Student: The target is a group II intron maturase-specific domain-containing protein from Eubacteriales, possibly just one domain of it, and the binder is a nanobody.

Target sequence: MKKMKAEVKRNVNRRSLLVAKEEDLIKNLNPKITGWKNYYSTKRNEKWMQALDWYIICTFTRWYNKKHQRCNRMSKVGFVRNSIYEKGLKKMARA

Starting nanobody: EVQLVESGGGVVQPGGSLRLSCVASRISLSTYVMAWYRQTPGNQRDWLATIIGQRFEMYADSVKGRFTVSRDNAKNTVYLQMNSLRPEDTALYYCRDLMNDYWGQGTLVTVSS

Folding the sequences together gives this model.
């Protein structure tokens, strides 16, 4: 878990990535999500998988609000969640 | 209907501690993504902390190391433990269900001598 959290943060919520397009962050993160899903799908329960998905959503939300210079780093969670999945972000959770 | 009720606010001296509680009217908080915010007069609500399931916590830089978010699923309650309180922590504190976009009514914290 600690390694995956750090990897999500490294690929999304960094100052150098504020100029990146959301689509590019998703493209770079998806292979890691696919690898984690393949490895953990028989080793962890669905609630564990869903928790990592929400960690990713929240990390993108922090990035989004930083990019748009909003003091409230967790505003527009619903919009960001919809946007990243619409743009093809992979899920850990089965459904 | 889901209702979120914050409690535990009050007046405390600088350097003191408080624990805020957020209780839901429904028992399903065990899977909820919950967050704490605060608002000072004339300002927008500021995000402080998020708890996801029982494993993930996130904190705003301004409170990291001083505030801790936690949950007690048996009591359907999320907590915010606030340590080393400063006068600038004076605010109306809200809990929020991030998944369903519900807010509580807020509990007032005043840090003053």
């Amino acid at each position: 878990m600690k390694k995956m959290k750090a990897e999500v943060k490294r690929n999304v919520n960094r100052r150098s990535l504020l100029v990146a397009k959301e689509e590019d962050l998703i493209k770079n993160l998806n292979p890691k999500i696919t690898g984690w899903k393949n490895y953990y799908s028989t080793k962890r329960n669905e609630k564990w998988m869903q928790a990592l998905d929400w960690y990713i959503i929240c990390t993108f939300t922090r990035w989004y609000n930083k990019k748009h210079q909003r003091c409230n780093r967790m505003s527009k969670v619903g919009f960001v969640r919809n946007s990243i999945y619409e743009k093809g972000l992979k899920k850990m959770a089965r459904a | 209907e889901v209702q979120l009720v914050e409690s535990g606010g009050g007046v405390v001296q600088p350097g003191g501690s408080l624990r805020l509680s957020c209780v839901a009217s429904r028992i399903s908080l065990s899977t909820y993504v919950m967050a704490w915010y605060r608002q000072t007069p004339g300002n927008q609500r500021d995000w402080l902390a998020t708890i996801i399931g029982q494993r993930f916590e996130m904190y705003a830089d301004s409170v990291k190391g001083r505030f801790t978010v936690s949950r007690d699923n048996a009591k359907n309650t999320v907590y915010l433990q606030m340590n080393s309180l400063r006068p600038e922590d004076t605010a109306l504190y809200y809990c929020r269900d991030l998944m369903n976009d519900y807010w509580g009514q807020g509990t007032l914290v005043t840090v003053s001598s």

Where does the nanobody sit?

Tutor: On a mostly helical site, including target Trp48, Ala51, Trp54, Tyr55 and Cys58, with a loop carrying Asn72, Arg73 and Met74. All structures and changes in binding here come from computational prediction, not laboratory measurement. Numbering is sequential along each chain, with no antibody scheme.

Student: What happens with binder Met58 to Val, in CDR2?

Tutor: The mutant ranks far worse than the parent sequence, meaning the best design so far. Met58 lies against target Tyr55, Cys58 and Thr59, whereas with valine the nanobody cannot be placed reliably. A short, branched side chain probably lacks the reach of methionine.

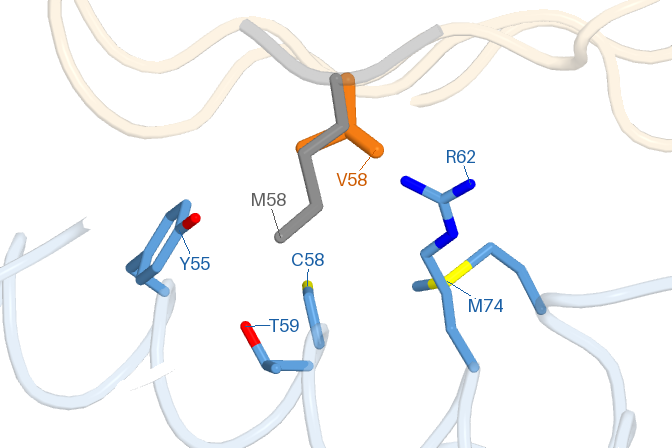
Binder Met58 to Val near target Tyr55, Cys58 and Thr59, with the old side chain gray, the new one orange and target residues blue. The close-ups each come from a single predicted structure, whose polar contacts are dashed; the discussion ignores those that don't recur across predictions.

Student: And binder Leu98 to Tyr, in CDR3?

Tutor: The modelled interaction gets much weaker. Leucine rests on target Met74, and the mutant has no dependable binding geometry. The larger, rigid ring may not fit beside that loop.

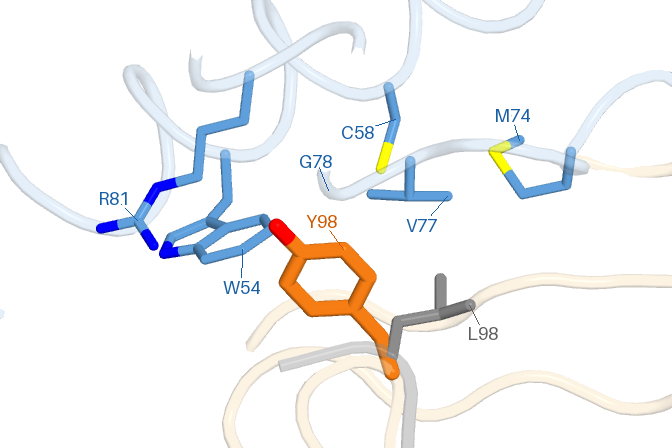
Binder Leu98 to Tyr, overlaid on the parent pose, near target Trp54, Cys58, Met74 and Val77.

Student: How about binder Met58 to Tyr?

Tutor: It ranks far lower. Methionine's contacts with target Tyr55, Cys58 and Thr59 give way to an uncertain placement. Since both a smaller and a larger replacement fare badly, the position seems to suit a slender, flexible chain.

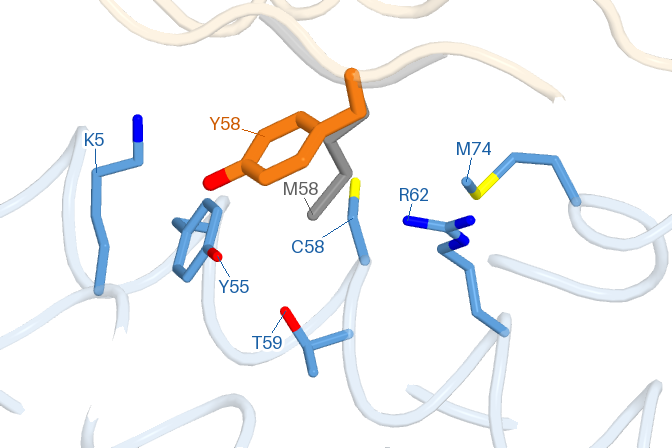
Binder Met58 to Tyr, overlaid on the parent pose, near target Tyr55, Cys58 and Thr59.

Student: What does binder Phe56 to Gln do in CDR2?

Tutor: It is predicted to destabilize the complex greatly. The phenyl ring nestles among target Met1, Lys5, Ala51, Leu52 and Tyr55, while glutamine yields no trustworthy arrangement. A polar amide is presumably a poor cover for this largely nonpolar patch. The starting design remains the parent sequence.

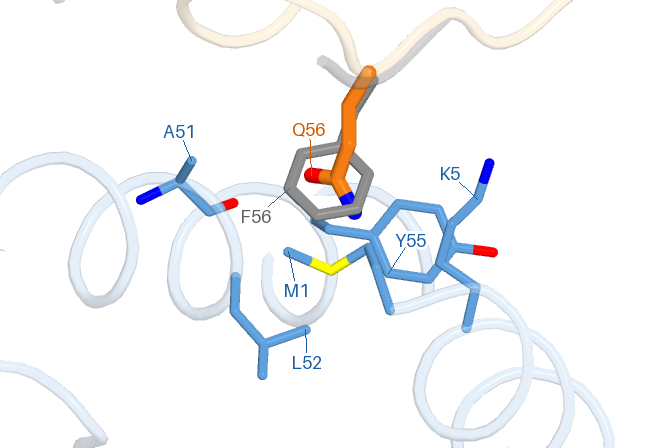
Binder Phe56 to Gln, overlaid on the parent pose, near target Met1, Lys5, Leu52 and Tyr55.

Student: What about binder Tyr32 to Ile, in CDR1?

Tutor: This mutant ranks better and becomes the parent sequence. Tyrosine has no consistent contact with the target, and isoleucine only grazes target Gln50, so the contacts do not really explain the gain.

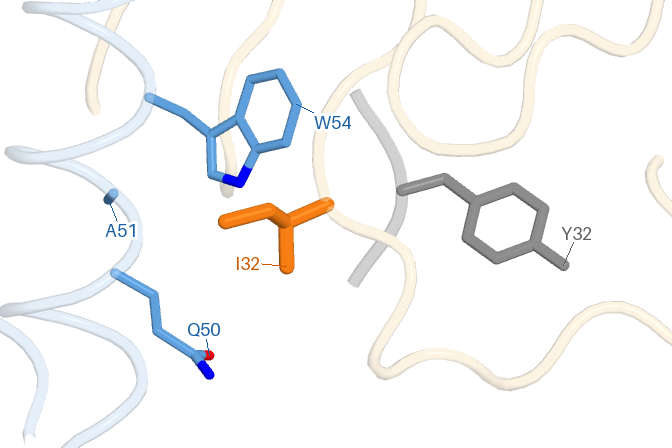
Binder Tyr32 to Ile near target Gln50, Ala51 and Trp54.

Student: Suppose binder Ile32 to Phe is paired with Gly53 to Leu, in CDR2.

Tutor: The modelled interface improves, and both mutations carry forward. Where isoleucine merely brushes target Gln50, Phe32 lies against Gln50, Ala51 and Trp54. Leu53 reaches target Lys47, whose long hydrocarbon stem can suit a nonpolar neighbor, while glycine has no lasting partner. Binder Ile52 loses touch with target Cys58. Extra buried surface is a plausible reason for the gain, but neither mutation can be credited separately.

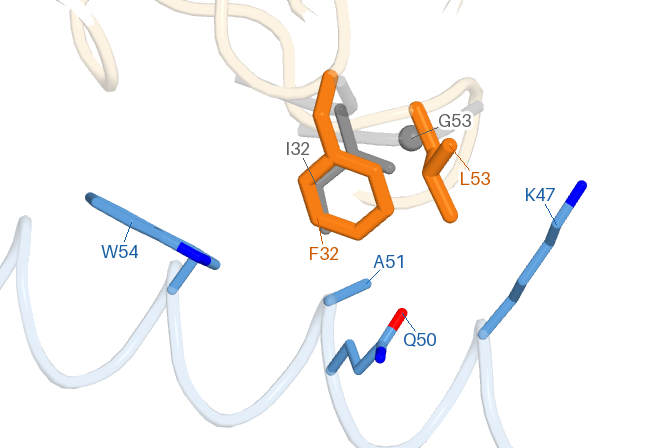
Binder Ile32 to Phe and Gly53 to Leu near target Lys47, Gln50, Ala51 and Trp54.

Student: And binder Phe32 to Met with Phe56 to Trp?

Tutor: That pair ranks lower, so both phenylalanines stay. Met32 keeps target Gln50 but gives up Ala51 and Trp54. Trp56 retains the old ring's neighbors and adds target Trp48, and binder Arg45 gains a backbone hydrogen bond to target Asn72. The loss at position 32 may outweigh these additions, or tryptophan may fit awkwardly.

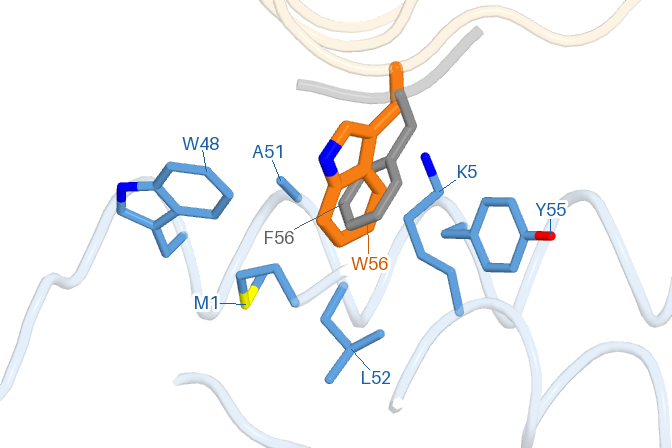
Binder Phe56 to Trp near target Met1, Lys5, Trp48 and Tyr55.

Student: How does binder Val33 to Phe fare, in CDR1?

Tutor: The modelled interface deteriorates sharply. Valine sits against target Trp54, and with phenylalanine no convincing pose emerges. There is probably too little room for a ring beside the tryptophan.

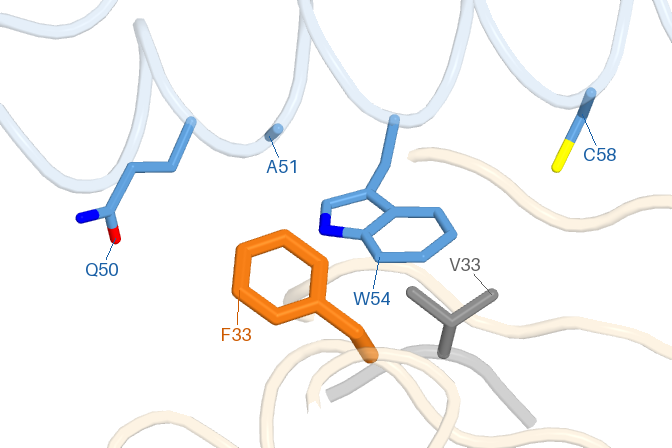
Binder Val33 to Phe near target Gln50, Ala51, Trp54 and Cys58.

Student: What of binder Arg55 to Tyr, in CDR2?

Tutor: It is predicted to stabilize the complex, and it joins the parent sequence. Arginine contacts target Trp48 and Ala51; tyrosine keeps both and adds Lys47. A neutral ring likely suits a spot beside tryptophan and lysine better than another positive charge does.

Contacts also appear elsewhere. Binder Phe56 reaches target Trp48, and in the binder's framework Tyr37 leans on target Met74 while Trp47 forms a hydrogen bond with target Asn72, backbone to backbone. The whole nanobody may be seated more closely.

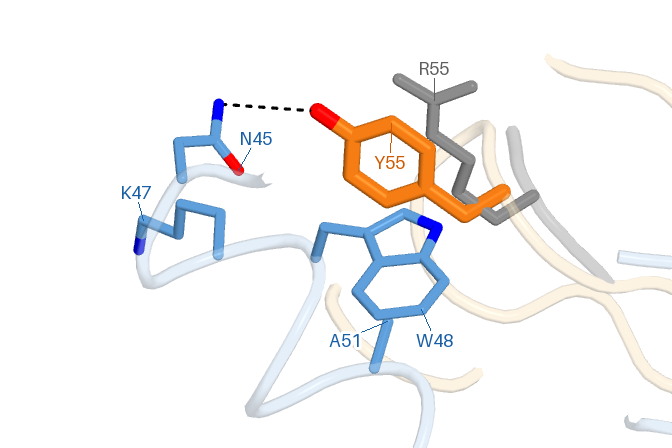
Binder Arg55 to Tyr near target Asn45, Lys47, Trp48 and Ala51.

Student: Then binder Tyr55 to His together with Phe56 to Leu?

Tutor: The mutant ranks much worse. His55 holds none of tyrosine's contacts steadily, and Leu56 keeps only target Met1 and Ala51. Binder Leu53 picks up target Ala51, but binder Tyr37 no longer packs against target Met74. The smaller side chains apparently leave much of the patch uncovered, though their shares of the damage are unknown.

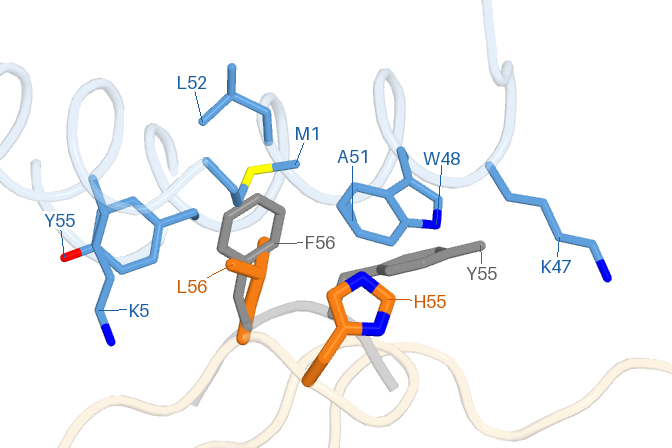
Binder Tyr55 to His and Phe56 to Leu near target Met1, Lys47, Trp48 and Ala51.

Student: And binder Tyr59 to Phe, in CDR2?

Tutor: The ranking is essentially unchanged, and the parent sequence keeps tyrosine. Either ring only skims target Arg62, which suggests that the hydroxyl contributes little to the interface.

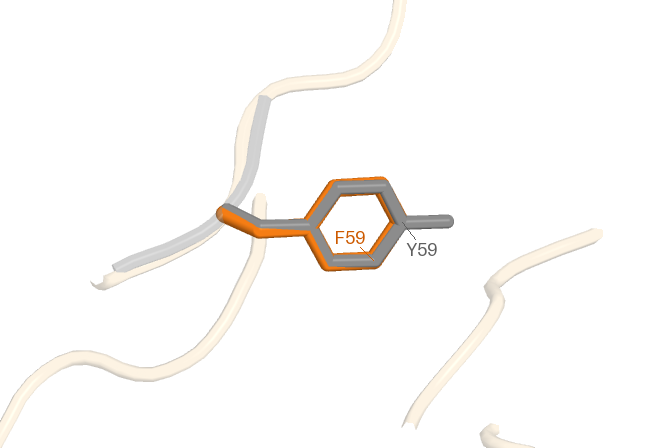
Binder Tyr59 to Phe, with no target residue close enough to be drawn.

Student: What about binder Tyr55 to Leu plus Phe56 to Asp?

Tutor: The modelled interaction becomes far weaker. Leu55 keeps target Trp48 and Ala51 but loses Lys47. Asp56 forms a salt bridge with target Lys5, yet otherwise touches only target Tyr55. Binder Phe32 also comes away from target Ala51 and Trp54, and binder Gln44 from target Arg73. New contacts, from binder Arg45 to target Asn72 and binder Leu53 to target Ala51, seem unable to offset so much lost packing.

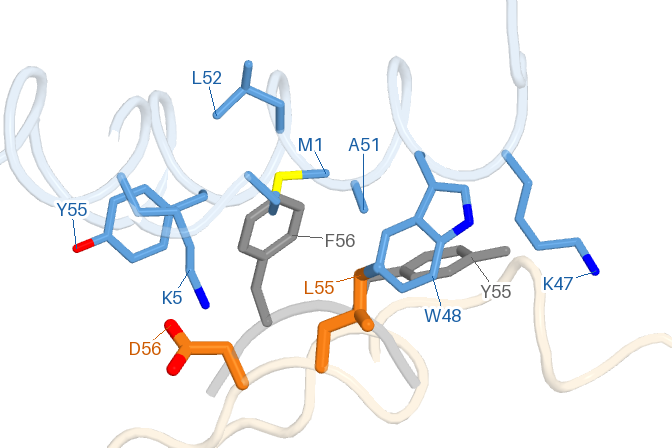
Binder Tyr55 to Leu and Phe56 to Asp near target Lys5, Lys47, Trp48 and Tyr55.

Student: How about binder Ile52 to Thr with Phe56 to Tyr, both in CDR2?

Tutor: Together they rank far lower. In the parent sequence, Ile52 fits against target Ala51, Trp54 and Tyr55, next to the patch under binder Phe56; the mutant's placement is unreliable. Each mutation brings a hydroxyl to a mostly nonpolar surface, where burial can be costly, and either or both could be responsible.

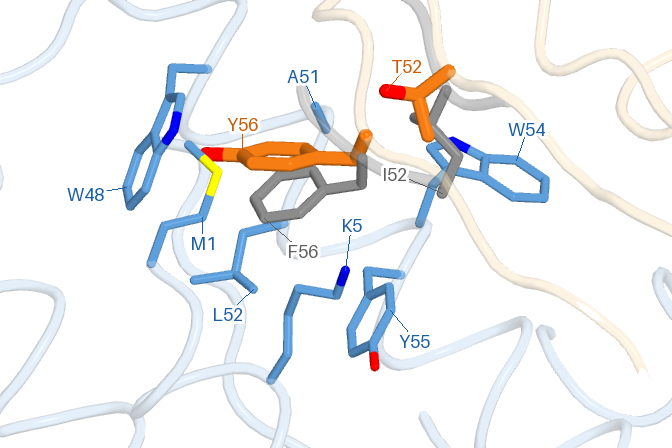
Binder Ile52 to Thr and Phe56 to Tyr, overlaid on the parent pose, near target Ala51, Trp54 and Tyr55.

Student: And binder Phe32 to Asp with Tyr55 to Arg?

Tutor: A large destabilization of the complex is predicted. Asp32 trades packing against target Gln50, Ala51 and Trp54 for a salt bridge with Lys47. Arg55 touches target Met1, Trp48 and Ala51 but not Lys47. Binder Phe56 loses target Trp48, while binder Leu53 gains target Ala51. The result fits the earlier preference for tyrosine over arginine, and losing the ring at position 32 may add to the cost.

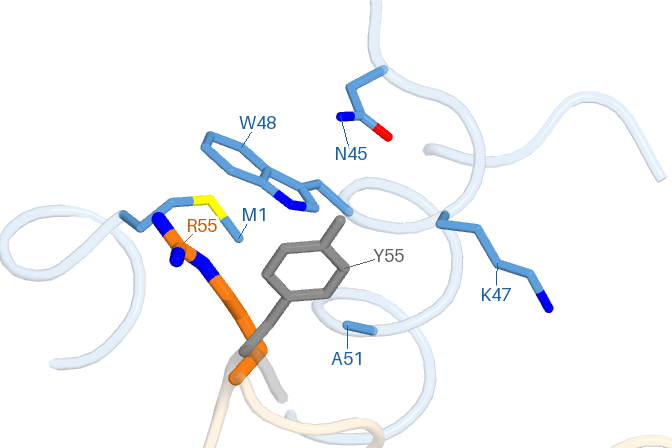
Binder Tyr55 to Arg near target Met1, Lys47, Trp48 and Ala51.

Student: What does binder Phe56 to Asp do by itself?

Tutor: It ranks far worse, even with binder Tyr55 in place. Aspartate again makes a salt bridge with target Lys5 and touches target Tyr55, but abandons Met1, Trp48, Ala51 and Leu52. Although binder Leu53 gains target Ala51, binder Tyr37 loses its hydrogen bond and packing with target Met74, and binder Gln44 leaves target Arg73. A charge pair, which competes with water, appears to be no substitute for the ring's broad coverage.

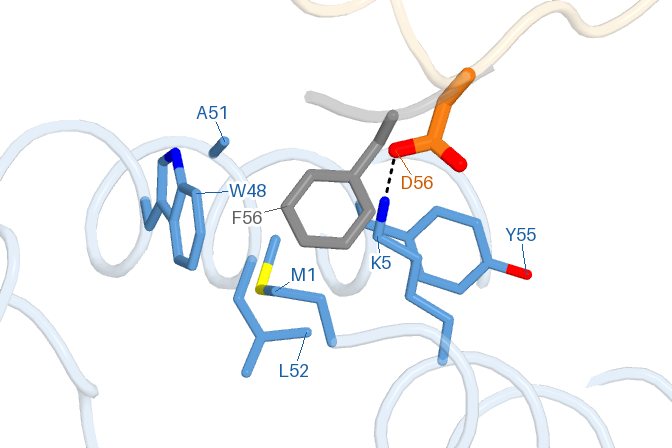
Binder Phe56 to Asp near target Met1, Lys5, Trp48 and Tyr55.

Student: And binder Ile52 to Pro?

Tutor: The modelled interface deteriorates severely. Isoleucine's fit against target Ala51, Trp54 and Tyr55 is replaced by no well-defined binding mode. Proline has less reach and constrains the backbone, so it may distort CDR2.

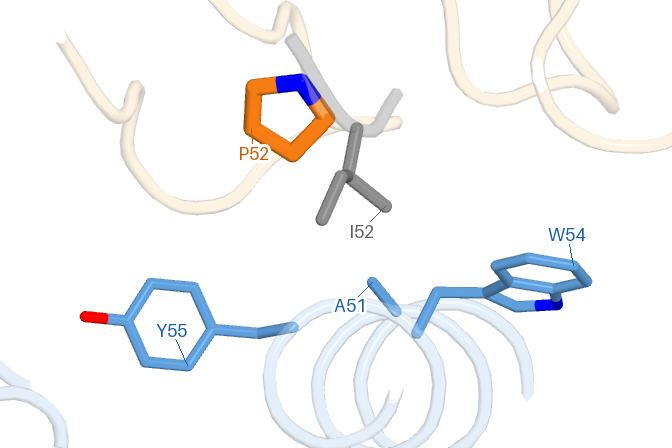
Binder Ile52 to Pro, overlaid on the parent pose, near target Ala51, Trp54 and Tyr55.

Student: What happens with binder Leu98 to Trp?

Tutor: This mutant ranks much lower. In the current parent sequence, leucine only lightly meets target Cys58 and Val77. Tryptophan presses against target Cys58 and Met74, but binder Tyr37 loses its hydrogen bond and packing with that methionine, and binder Gln44 parts from target Arg73. As with tyrosine here, bulk seems to be the problem, perhaps pushing the target loop away from the framework.

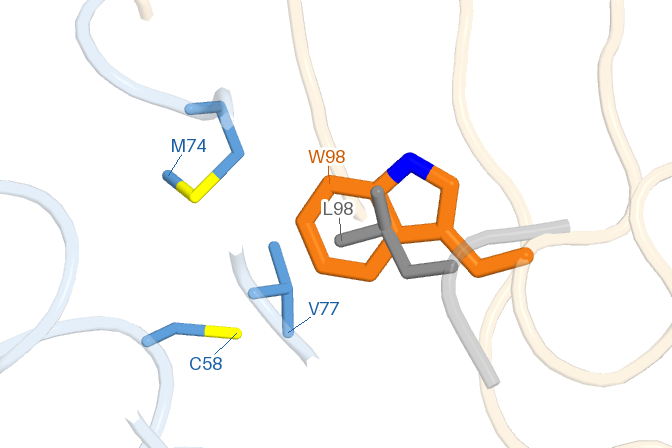
Binder Leu98 to Trp near target Cys58, Met74 and Val77.

Student: Which design is best overall?

Tutor: The one carrying binder Tyr32 to Phe, Gly53 to Leu and Arg55 to Tyr. It ranks far better than the start, and its interface is predicted with confidence.

Final nanobody: EVQLVESGGGVVQPGGSLRLSCVASRISLSTFVMAWYRQTPGNQRDWLATIILQYFEMYADSVKGRFTVSRDNAKNTVYLQMNSLRPEDTALYYCRDLMNDYWGQGTLVTVSS

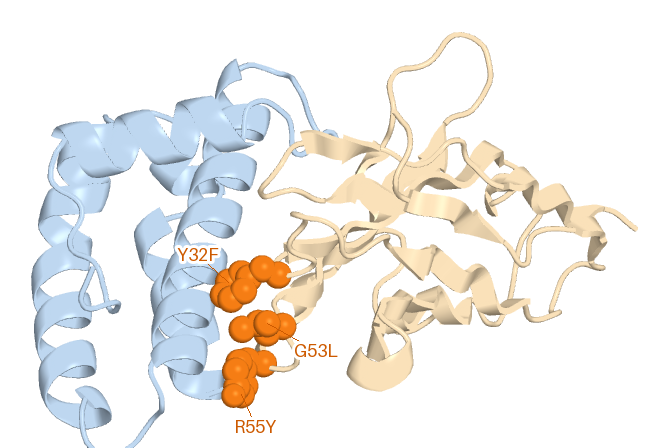
The whole final complex, with the target pale blue, the binder pale orange and side chains that differ from the start as orange spheres.

Student: So what does this target want from a binder?

Tutor: The predictions favor aromatic and nonpolar side chains covering the target helix from Lys47 to Cys58. On the binder, that means Phe56 in the patch around target Leu52, Tyr55 beside target Lys47 and Trp48, and Phe32 with Leu53, whose benefit is seen as a pair. They also favor keeping the binder's compact Val33, branched Ile52, flexible Met58 and modestly sized Leu98. Binder Met99 against target Trp54, and binder Tyr37, Gln44, Trp47 and Arg96 along the target loop, complete the modelled interface, though no mutant tests them.

The predictions disfavor large rings at binder positions 33, 58 and 98, valine at 58, proline at 52, and glutamine or aspartate at 56. Wherever a mutant trades an aromatic contact for a salt bridge, it ranks far lower.